Editing a minibinder against a Surfeit locus protein

A histidine sits on a helix of the target, a Surfeit locus protein from Actinidia, offering a ring that can both form hydrogen bonds and lie against other side chains. It belongs to the site covered by a 90-residue minibinder. All structures and outcomes here are computed, with each edit's effect inferred from a model of the complex rather than measured.

The target sequence, possibly one domain of the protein: MGKKGVKGGGATNDKEGKNLLGQPSFKELENGRFKCVEMGHEVPYHAKDLYANPKHCRLGLIDAAVARNQPPLNMFLPNPLSSSKLICKLTGDTVNKSEEHIWKHINGKTFLQYVREKGS

The starting binder: MIYTVEELLNMDEDELEELVEYLYENADPDTSDPALLEQIEILFIVFDYKADDNEELRERVGEKMFRLYEKFFGQSKAKDYKRIFEYFLQ

Co-folded model of the target and the binder:
Amino acid sequence: MGKKGVKGGGATNDKEGKNLLGQPSFKELENGRFKCVEMGHEVPYHAKDLYANPKHCRLGLIDAAVARNQPPLNMFLPNPLSSSKLICKLTGDTVNKSEEHIWKHINGKTFLQYVREKGS
Amino acid sequence: MIYTVEELLNMDEDELEELVEYLYENADPDTSDPALLEQIEILFIVFDYKADDNEELRERVGEKMFRLYEKFFGQSKAKDYKRIFEYFLQ
Repeated sequence: MGKKGVKGGGATNDKEGKNLLGQPSFKELENGRFKCVEMGHEVPYHAKDLYANPKHCRLGLIDAAVARNQPPLNMFLPNPLSSSKLICKLTGDTVNKSEEHIWKHINGKTFLQYVREKGS
Repeated sequence: MIYTVEELLNMDEDELEELVEYLYENADPDTSDPALLEQIEILFIVFDYKADDNEELRERVGEKMFRLYEKFFGQSKAKDYKRIFEYFLQ
């Protein structure tokens, strides 16, 4: 029965486990290969999931989204003093460059108050 | 000598280093054999996955793995992967 019992915890925290930027955008090439649109790498079919997992790929997706002003990363700027951090345009806060910290920030009470109260 | 993704995932640091060195020294960089080319690409992606949590592996084998990729696919393609490694070295 437990076909989805891959995680040991069982009690999942959907909020914590969310993959904010999802999978890389792959463009299918001829002969069954794929190209990561965000970073330009060609990836064999068998390795797509492994390619997408490491932190450098997650960071690359963040950097690509920031550079392209893609929502929700259009709310952030690179931090010129720290490559591991972003600056929120709306709140001025410094946010760690990780999907979890970005998600927590944009779903946080402070950020949402700025959006609702300052939007007119 | 063709390894599956799972076989590569199960290799330890010494086995990965030996494989990378073997391919660098013995594989023909002018090959048009698609299986060998795919093997080197898969090896690089698996290496990157395993090195994500293993700084020793990255430091021991990372440059050799990068040079192997560069030897077979050229500097233009290798440059894209070099930017990935730069995020880990900062």

The histidine is target H56, and binder D48 and I84 meet it at the outset. The binder's third helix runs past target P44, A47, L50, Y51 and P54, with salt bridges from binder E41 to target R33 and from binder D52 to target K55. Binder K77, D80 and Y81 lie along the target strand that carries H41 and E42.

Every edit is in the binder, and each trial is compared with the parent sequence, the best design up to that point.

Trial 1. Does predicted binding go down after D80E? Prediction: no, it goes up instead. In the fifth helix, both aspartate and glutamate hydrogen-bond to target H41 through their own backbone, so that contact does not explain the gain. Nearby, binder R83 comes to rest against target H56, which may contribute. D80E enters the parent sequence.

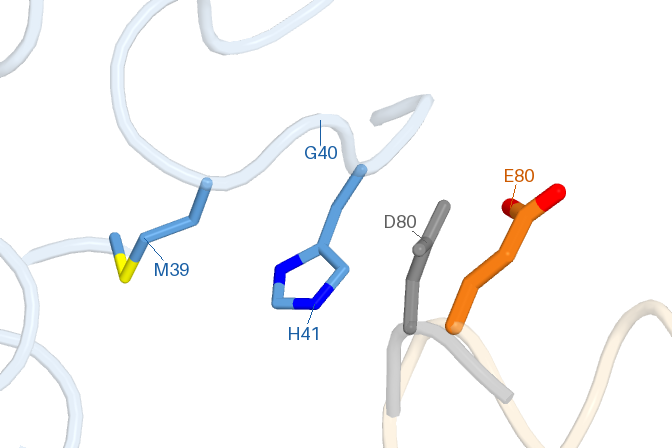
D80E beside target M39, G40 and H41, with the old side chain in gray, the new one in orange and target residues in blue. Here and below, any dashes link polar atoms that lie close in one sampled model; the text counts only contacts that most of the models share.

Trial 2. Which tag suits the E41Y variant: better, worse or tie? Prediction: worse, by a wide margin. Binder E41, in the third helix, pairs with target R33 and leans on target P44. Tyrosine is bulkier and uncharged, so it cannot keep the salt bridge. That is a plausible cause, but the variant has no reliable modelled placement from which to read new contacts. E41 stays.

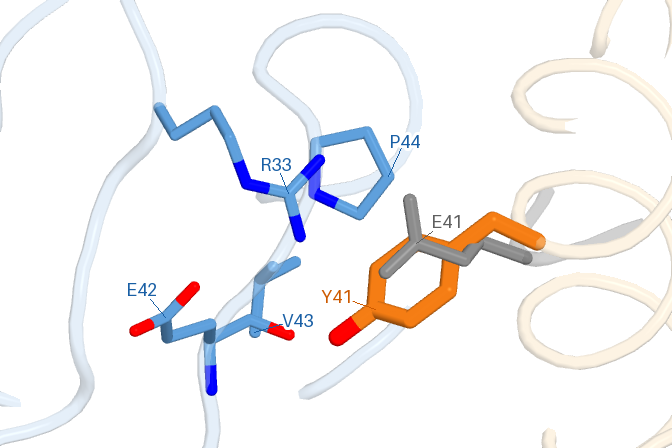
E41Y, with the variant laid onto the earlier design's pose, near target R33, E42, V43 and P44.

Trial 3. What happens to predicted affinity when V5I/Y81W is introduced? Prediction: affinity rises. In the first helix, isoleucine touches target H46 just as valine does. In the loop before the last helix, tryptophan keeps the tyrosine's contact with target H41 and also reaches target Y51. Its broader ring system may suit this pair of aromatic residues, though the trial cannot divide the credit. Both edits are carried forward.

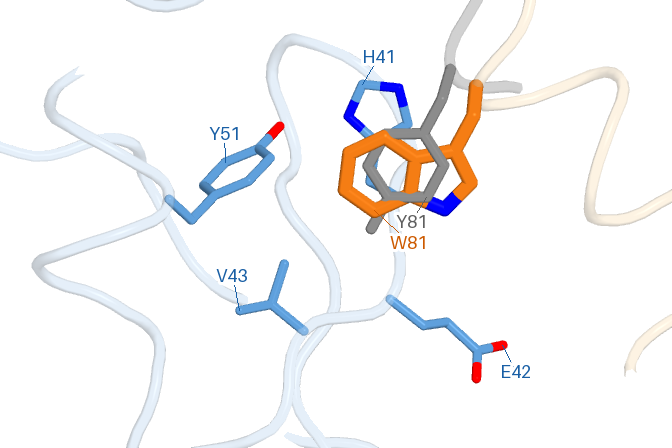
Y81W with target H41, E42, V43 and Y51.

Trial 4. Is modelled binding preserved, improved or reduced following D30E? Prediction: preserved, more or less. Position 30 lies in a binder loop, where neither residue makes a lasting contact with the target. Lengthening a side chain there while keeping its charge seems to matter little. The parent sequence keeps D30.

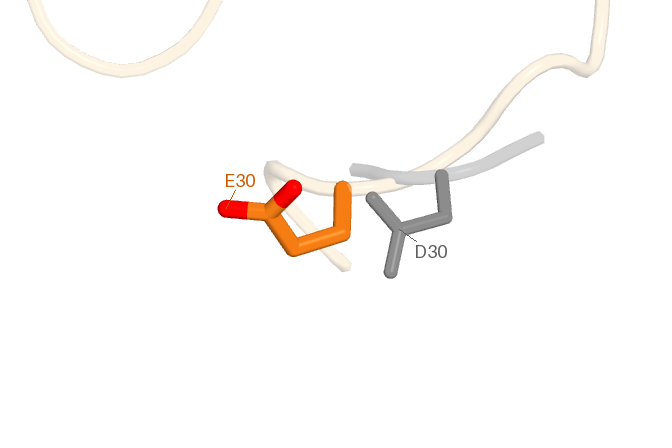
D30E, with no target residue close enough to be drawn.

Trial 5. Would W81S be expected to tighten or loosen the grip on the target? Prediction: loosen it. The loop tryptophan lies against target H41 and Y51, whereas serine has no consistent contact with the target. A small polar side chain presumably leaves those rings uncovered. W81 is retained.

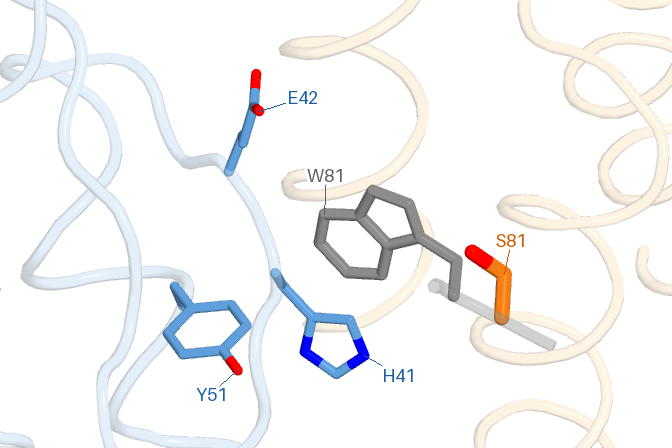
W81S near target H41, E42 and Y51.

Trial 6. After D52Y/K77R, does predicted binding fall? Prediction: yes, it falls. At the end of the third helix, binder D52 touches target P54 and holds target K55 by a salt bridge and a hydrogen bond to its backbone. Tyrosine merely rests against that lysine. In the fifth helix, arginine keeps the salt bridge to target E42 but brings its positive charge close to target R33. Either edit could be costly, and neither is kept.

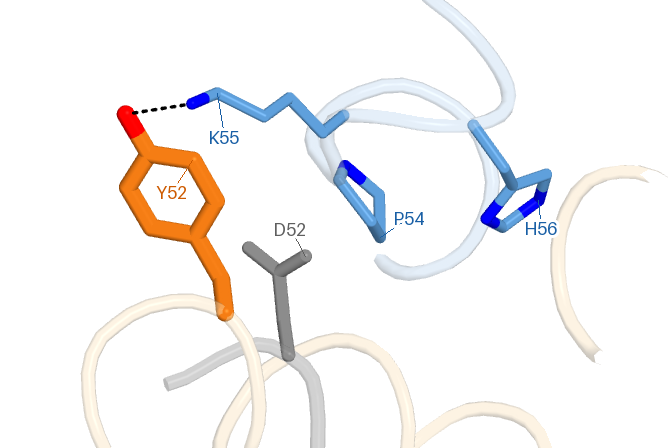
D52Y with target P54, K55 and H56.

Trial 7. Is the W81F variant better, worse or a tie? Prediction: worse. Phenylalanine still meets target H41, but it trades target Y51 for H56, and the salt bridge between binder K77 and target E42 disappears. Being aromatic is apparently not enough here: the larger tryptophan may be needed to span target H41 and Y51. The parent sequence stands.

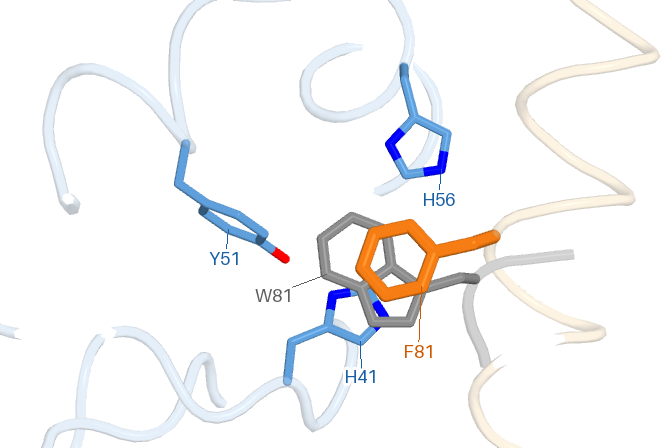
W81F, with the old binder laid onto the new pose, beside target H41, Y51 and H56.

Trial 8. How does predicted affinity respond to D48N/Y49M? Prediction: affinity falls steeply. In the parent's third helix, D48 touches target P54 and hydrogen-bonds to target H56, while Y49 lies on target L50 and N53. The edits remove a charge and a ring from adjacent positions. The variant cannot be placed on the target with confidence, so its contacts are unknown and the blame cannot be assigned. Both edits are dropped.

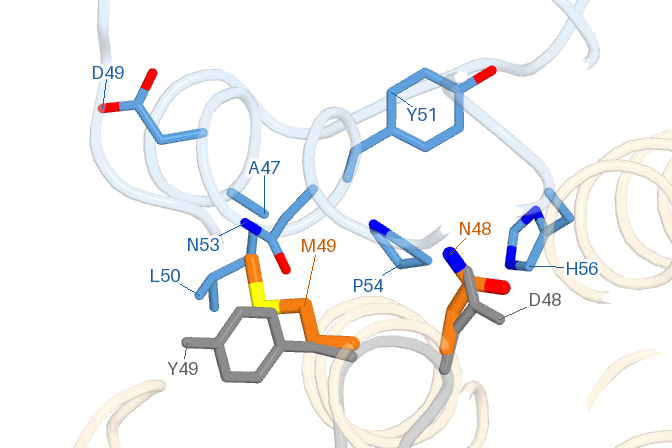
D48N/Y49M, with the variant laid onto the earlier design's pose, near target L50, N53, P54 and H56.

Trial 9. Does Y49W/D52E preserve, improve or reduce modelled binding? Prediction: it is greatly reduced. Tryptophan keeps the contacts with target L50 and N53 and adds P54. Glutamate still touches target P54 and K55, but loses both the salt bridge and the hydrogen bond to that lysine. Aspartate's shorter reach may be what positions the charge, although the bulkier ring at 49 could also be responsible. Neither edit goes forward.

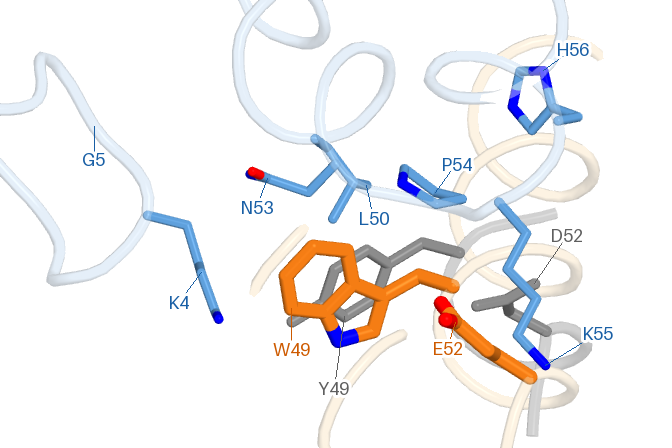
Y49W/D52E with target L50, N53, P54, K55 and H56.

Trial 10. Would I84H tighten or loosen the predicted grip? Prediction: neither, likely. In the last helix, binder I84 touches target H41 and H56, while histidine settles against target M39 instead. The new contact may roughly offset those given up. With no clear gain, I84 remains.

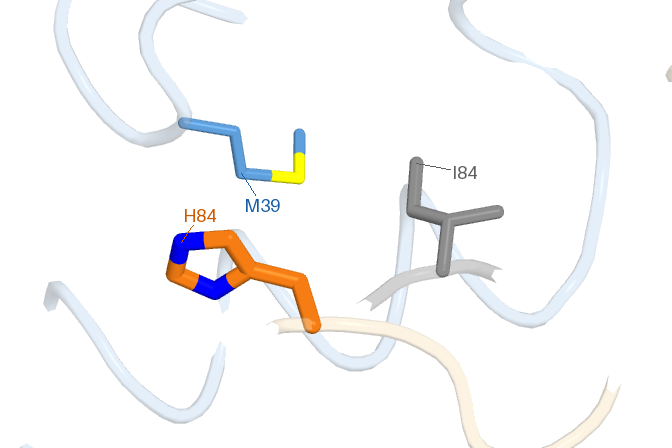
I84H, with the old binder laid onto the new pose, next to target M39.

Trial 11. With E41Q/V46Y in place, is binding predicted to go down? Prediction: yes, it goes down. Both positions are in the third helix. Glutamine keeps the contact with target P44 and avoids the like charge of target E42, but forfeits the salt bridge to target R33. Tyrosine makes fuller contact with target L50, which valine only grazes. The lost charge pair is a reasonable suspect, consistent with E41Y, though it is not isolated here. The pair is discarded.

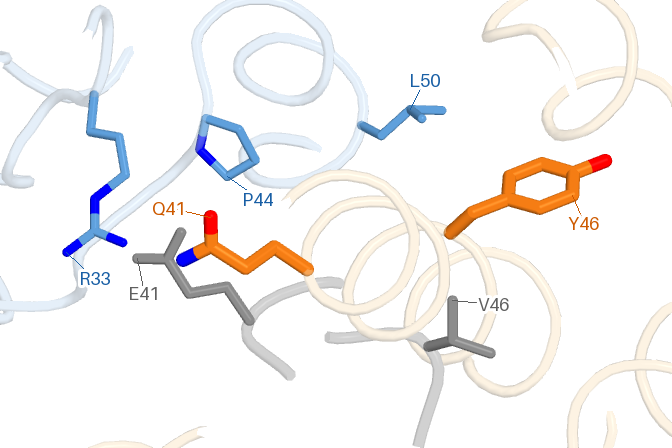
E41Q/V46Y with target R33, P44 and L50.

Trial 12. How should E41S/D48S be tagged: better, worse or tie? Prediction: much worse. These third-helix acids otherwise engage target R33 and P44 from position 41, and target P54 and H56 from position 48. Serine has neither their charge nor their reach, which may be why no dependable bound arrangement emerges. Their separate costs are unknown, and both acids stay.

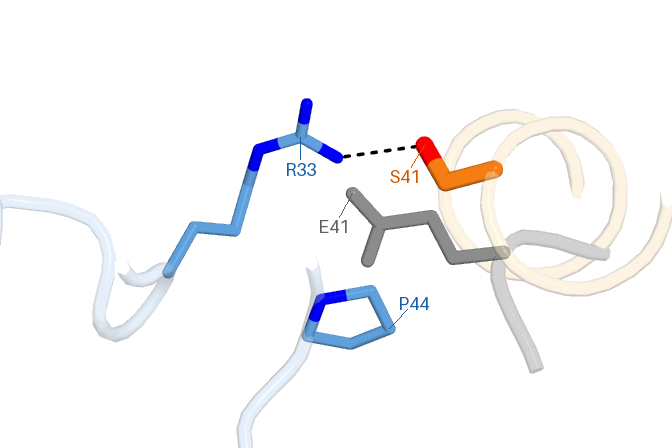
E41S near target R33 and P44.

Trial 13. What becomes of predicted affinity when W81K is introduced? Prediction: affinity falls sharply. Lysine finds no stable contact in place of tryptophan's with target H41 and Y51, and binder K77 again loses its salt bridge to target E42. Together with serine and phenylalanine, this suggests that the spot favors a broad, flat surface, which a flexible charged chain cannot supply. W81 stays.

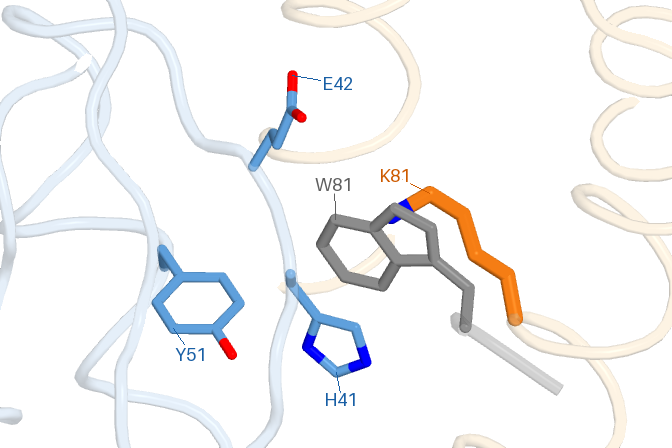
W81K near target H41, E42 and Y51.

Trial 14. Following E38M, is modelled binding preserved, improved or reduced? Prediction: reduced. Binder E38, early in the third helix, only brushes target H46, while methionine lies against target P44. The contacts do not explain the decline, and they show that an added nonpolar contact need not bring a gain. E38 is kept.

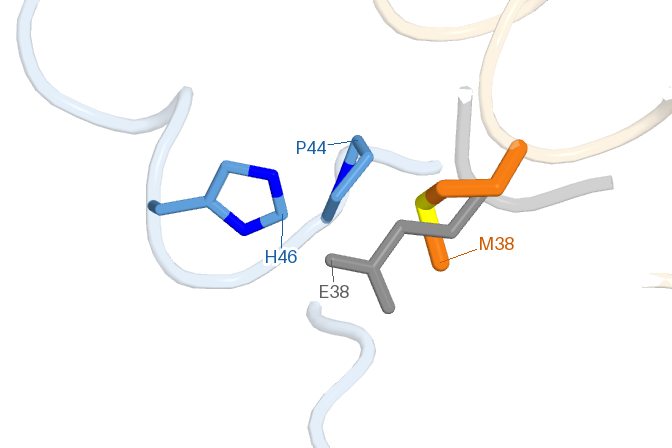
E38M with target P44 and H46.

Trial 15. Is E80G/R83Y expected to tighten or loosen the hold on the target? Prediction: tighten it. Glycine keeps the backbone hydrogen bond to target H41, which needs no side chain. In the last helix, R83's salt bridge to target D63 gives way to a tyrosine that lies along target H56, L59 and D63 and hydrogen-bonds to that aspartate. Binder D48 meanwhile stops pressing against target H56. The tyrosine looks the likelier source of the gain, but this trial cannot separate the edits. Both join the parent sequence.

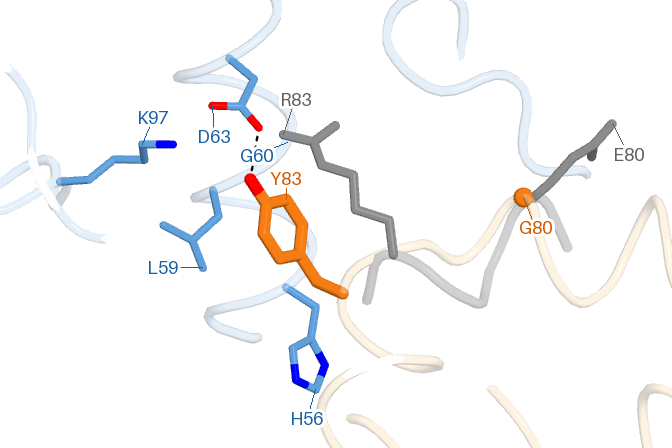
E80G/R83Y, with the old binder laid onto the new pose, near target H56, L59, G60, D63 and K97.

Trial 16. Does Y87M bring predicted binding down? Prediction: no, it goes up instead. In the last helix, Y87 rests on target H56, which methionine scarcely reaches. Binder D48 also loses its hydrogen bond to target H56, and binder D52 sits less snugly against target K55. These losses do not explain an improvement, though a slimmer side chain might ease crowding near the histidine. Y87M is carried forward.

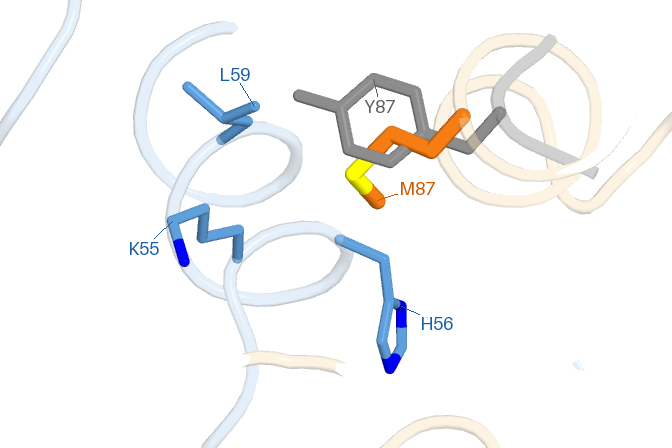
Y87M with target K55, H56 and L59.

Trial 17. Better, worse or tie: which describes the Y83R variant? Prediction: far worse. In this parent, Y83 covers target H56, L59 and D63 and hydrogen-bonds to target D63 and K97. Arginine offers only a salt bridge to target D63. Binder D48 and D52 recover the contacts lost in trial 16, yet this does not compensate. The single reversal isolates the tyrosine's value, which probably comes from combining a ring with a well-placed hydroxyl. Y83 stays.

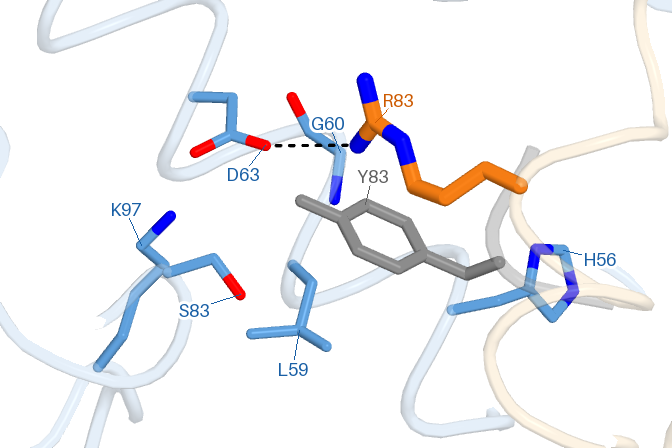
Y83R with target H56, L59, G60, D63 and K97.

Trial 18. What happens to computed affinity with I84Y? Prediction: affinity falls. Both side chains touch target H56 from the last helix, and the same D48 and D52 contacts return. Farther off, binder I5 loses target L50 and binder I42 loses target H46. Since histidine is tolerated here in an earlier parent, the trouble may be tyrosine's greater size shifting the binder. I84 is retained.

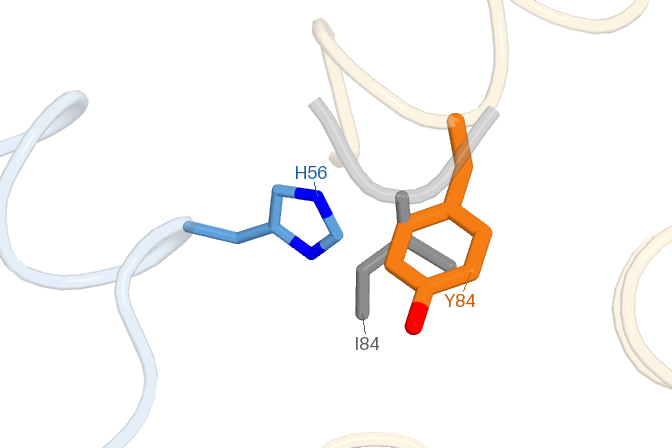
I84Y beside target H56.

Trial 19. Is modelled binding preserved, improved or reduced by R58Y? Prediction: strongly reduced. Binder R58, in the fourth helix, has no persistent contact with the target, and tyrosine just skims target H56. Binder D48 regains its hydrogen bond to that histidine, while binder Y49 loses target P54. These small shifts hardly explain so large a drop, and an effect on the binder's own fold is only a possibility. R58 stays.

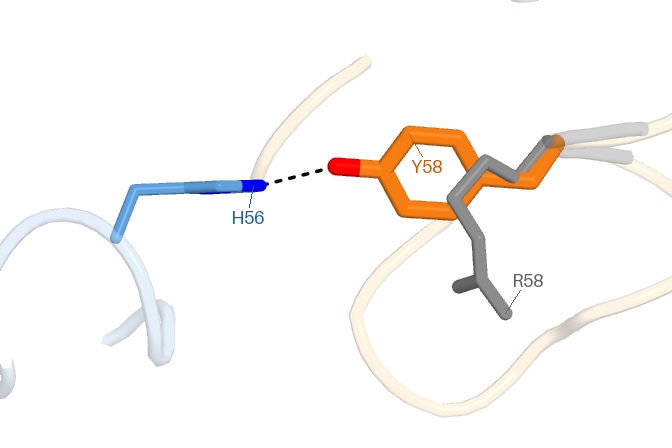
R58Y near target H56.

The best design overall comes from trial 16 and differs from the start by V5I/D80G/Y81W/R83Y/Y87M. It is predicted to bind far better than the starting binder, with a confidently modelled interface.

The final binder: MIYTIEELLNMDEDELEELVEYLYENADPDTSDPALLEQIEILFIVFDYKADDNEELRERVGEKMFRLYEKFFGQSKAKGWKYIFEMFLQ

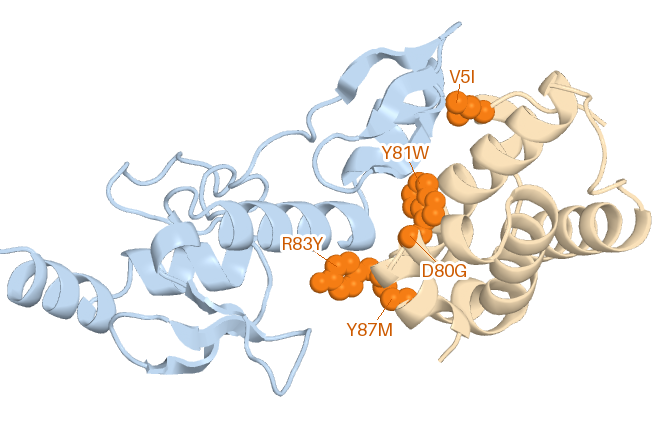
The whole final complex, with the target in pale blue, the binder in pale orange and the side chains that differ from the start as orange spheres.

What does this target want from a binder? The predictions favor two aromatic anchors: tryptophan at 81 against target H41, Y51 and H56, and tyrosine at 83 across target H56 and L59, hydrogen-bonded to target D63 and K97. Nearby, position 80 makes its contact through the backbone and accepts glycine, 84 takes isoleucine or histidine, and 87 does better with methionine than tyrosine. Binder I5, L9, I42, I45 and Y49 supply a largely nonpolar surface over the target stretch from V43 to P54, although most of these positions go untested.

The predictions also favor keeping the acids of the third helix, with E41 facing target R33, D52 facing target K55, and E38 and D48 left in place. The evidence for D48 and D52 comes only from paired edits, and D48's hydrogen bond to target H56 appears dispensable. Binder K77 supplies the partner charge for target E42. The changes to avoid are serine, lysine or phenylalanine at 81, arginine at 83, methionine at 38, and tyrosine at 41, 58 or 84. In these models, a large ring is favored at particular spots, and extra contact alone is a poor guide to predicted binding.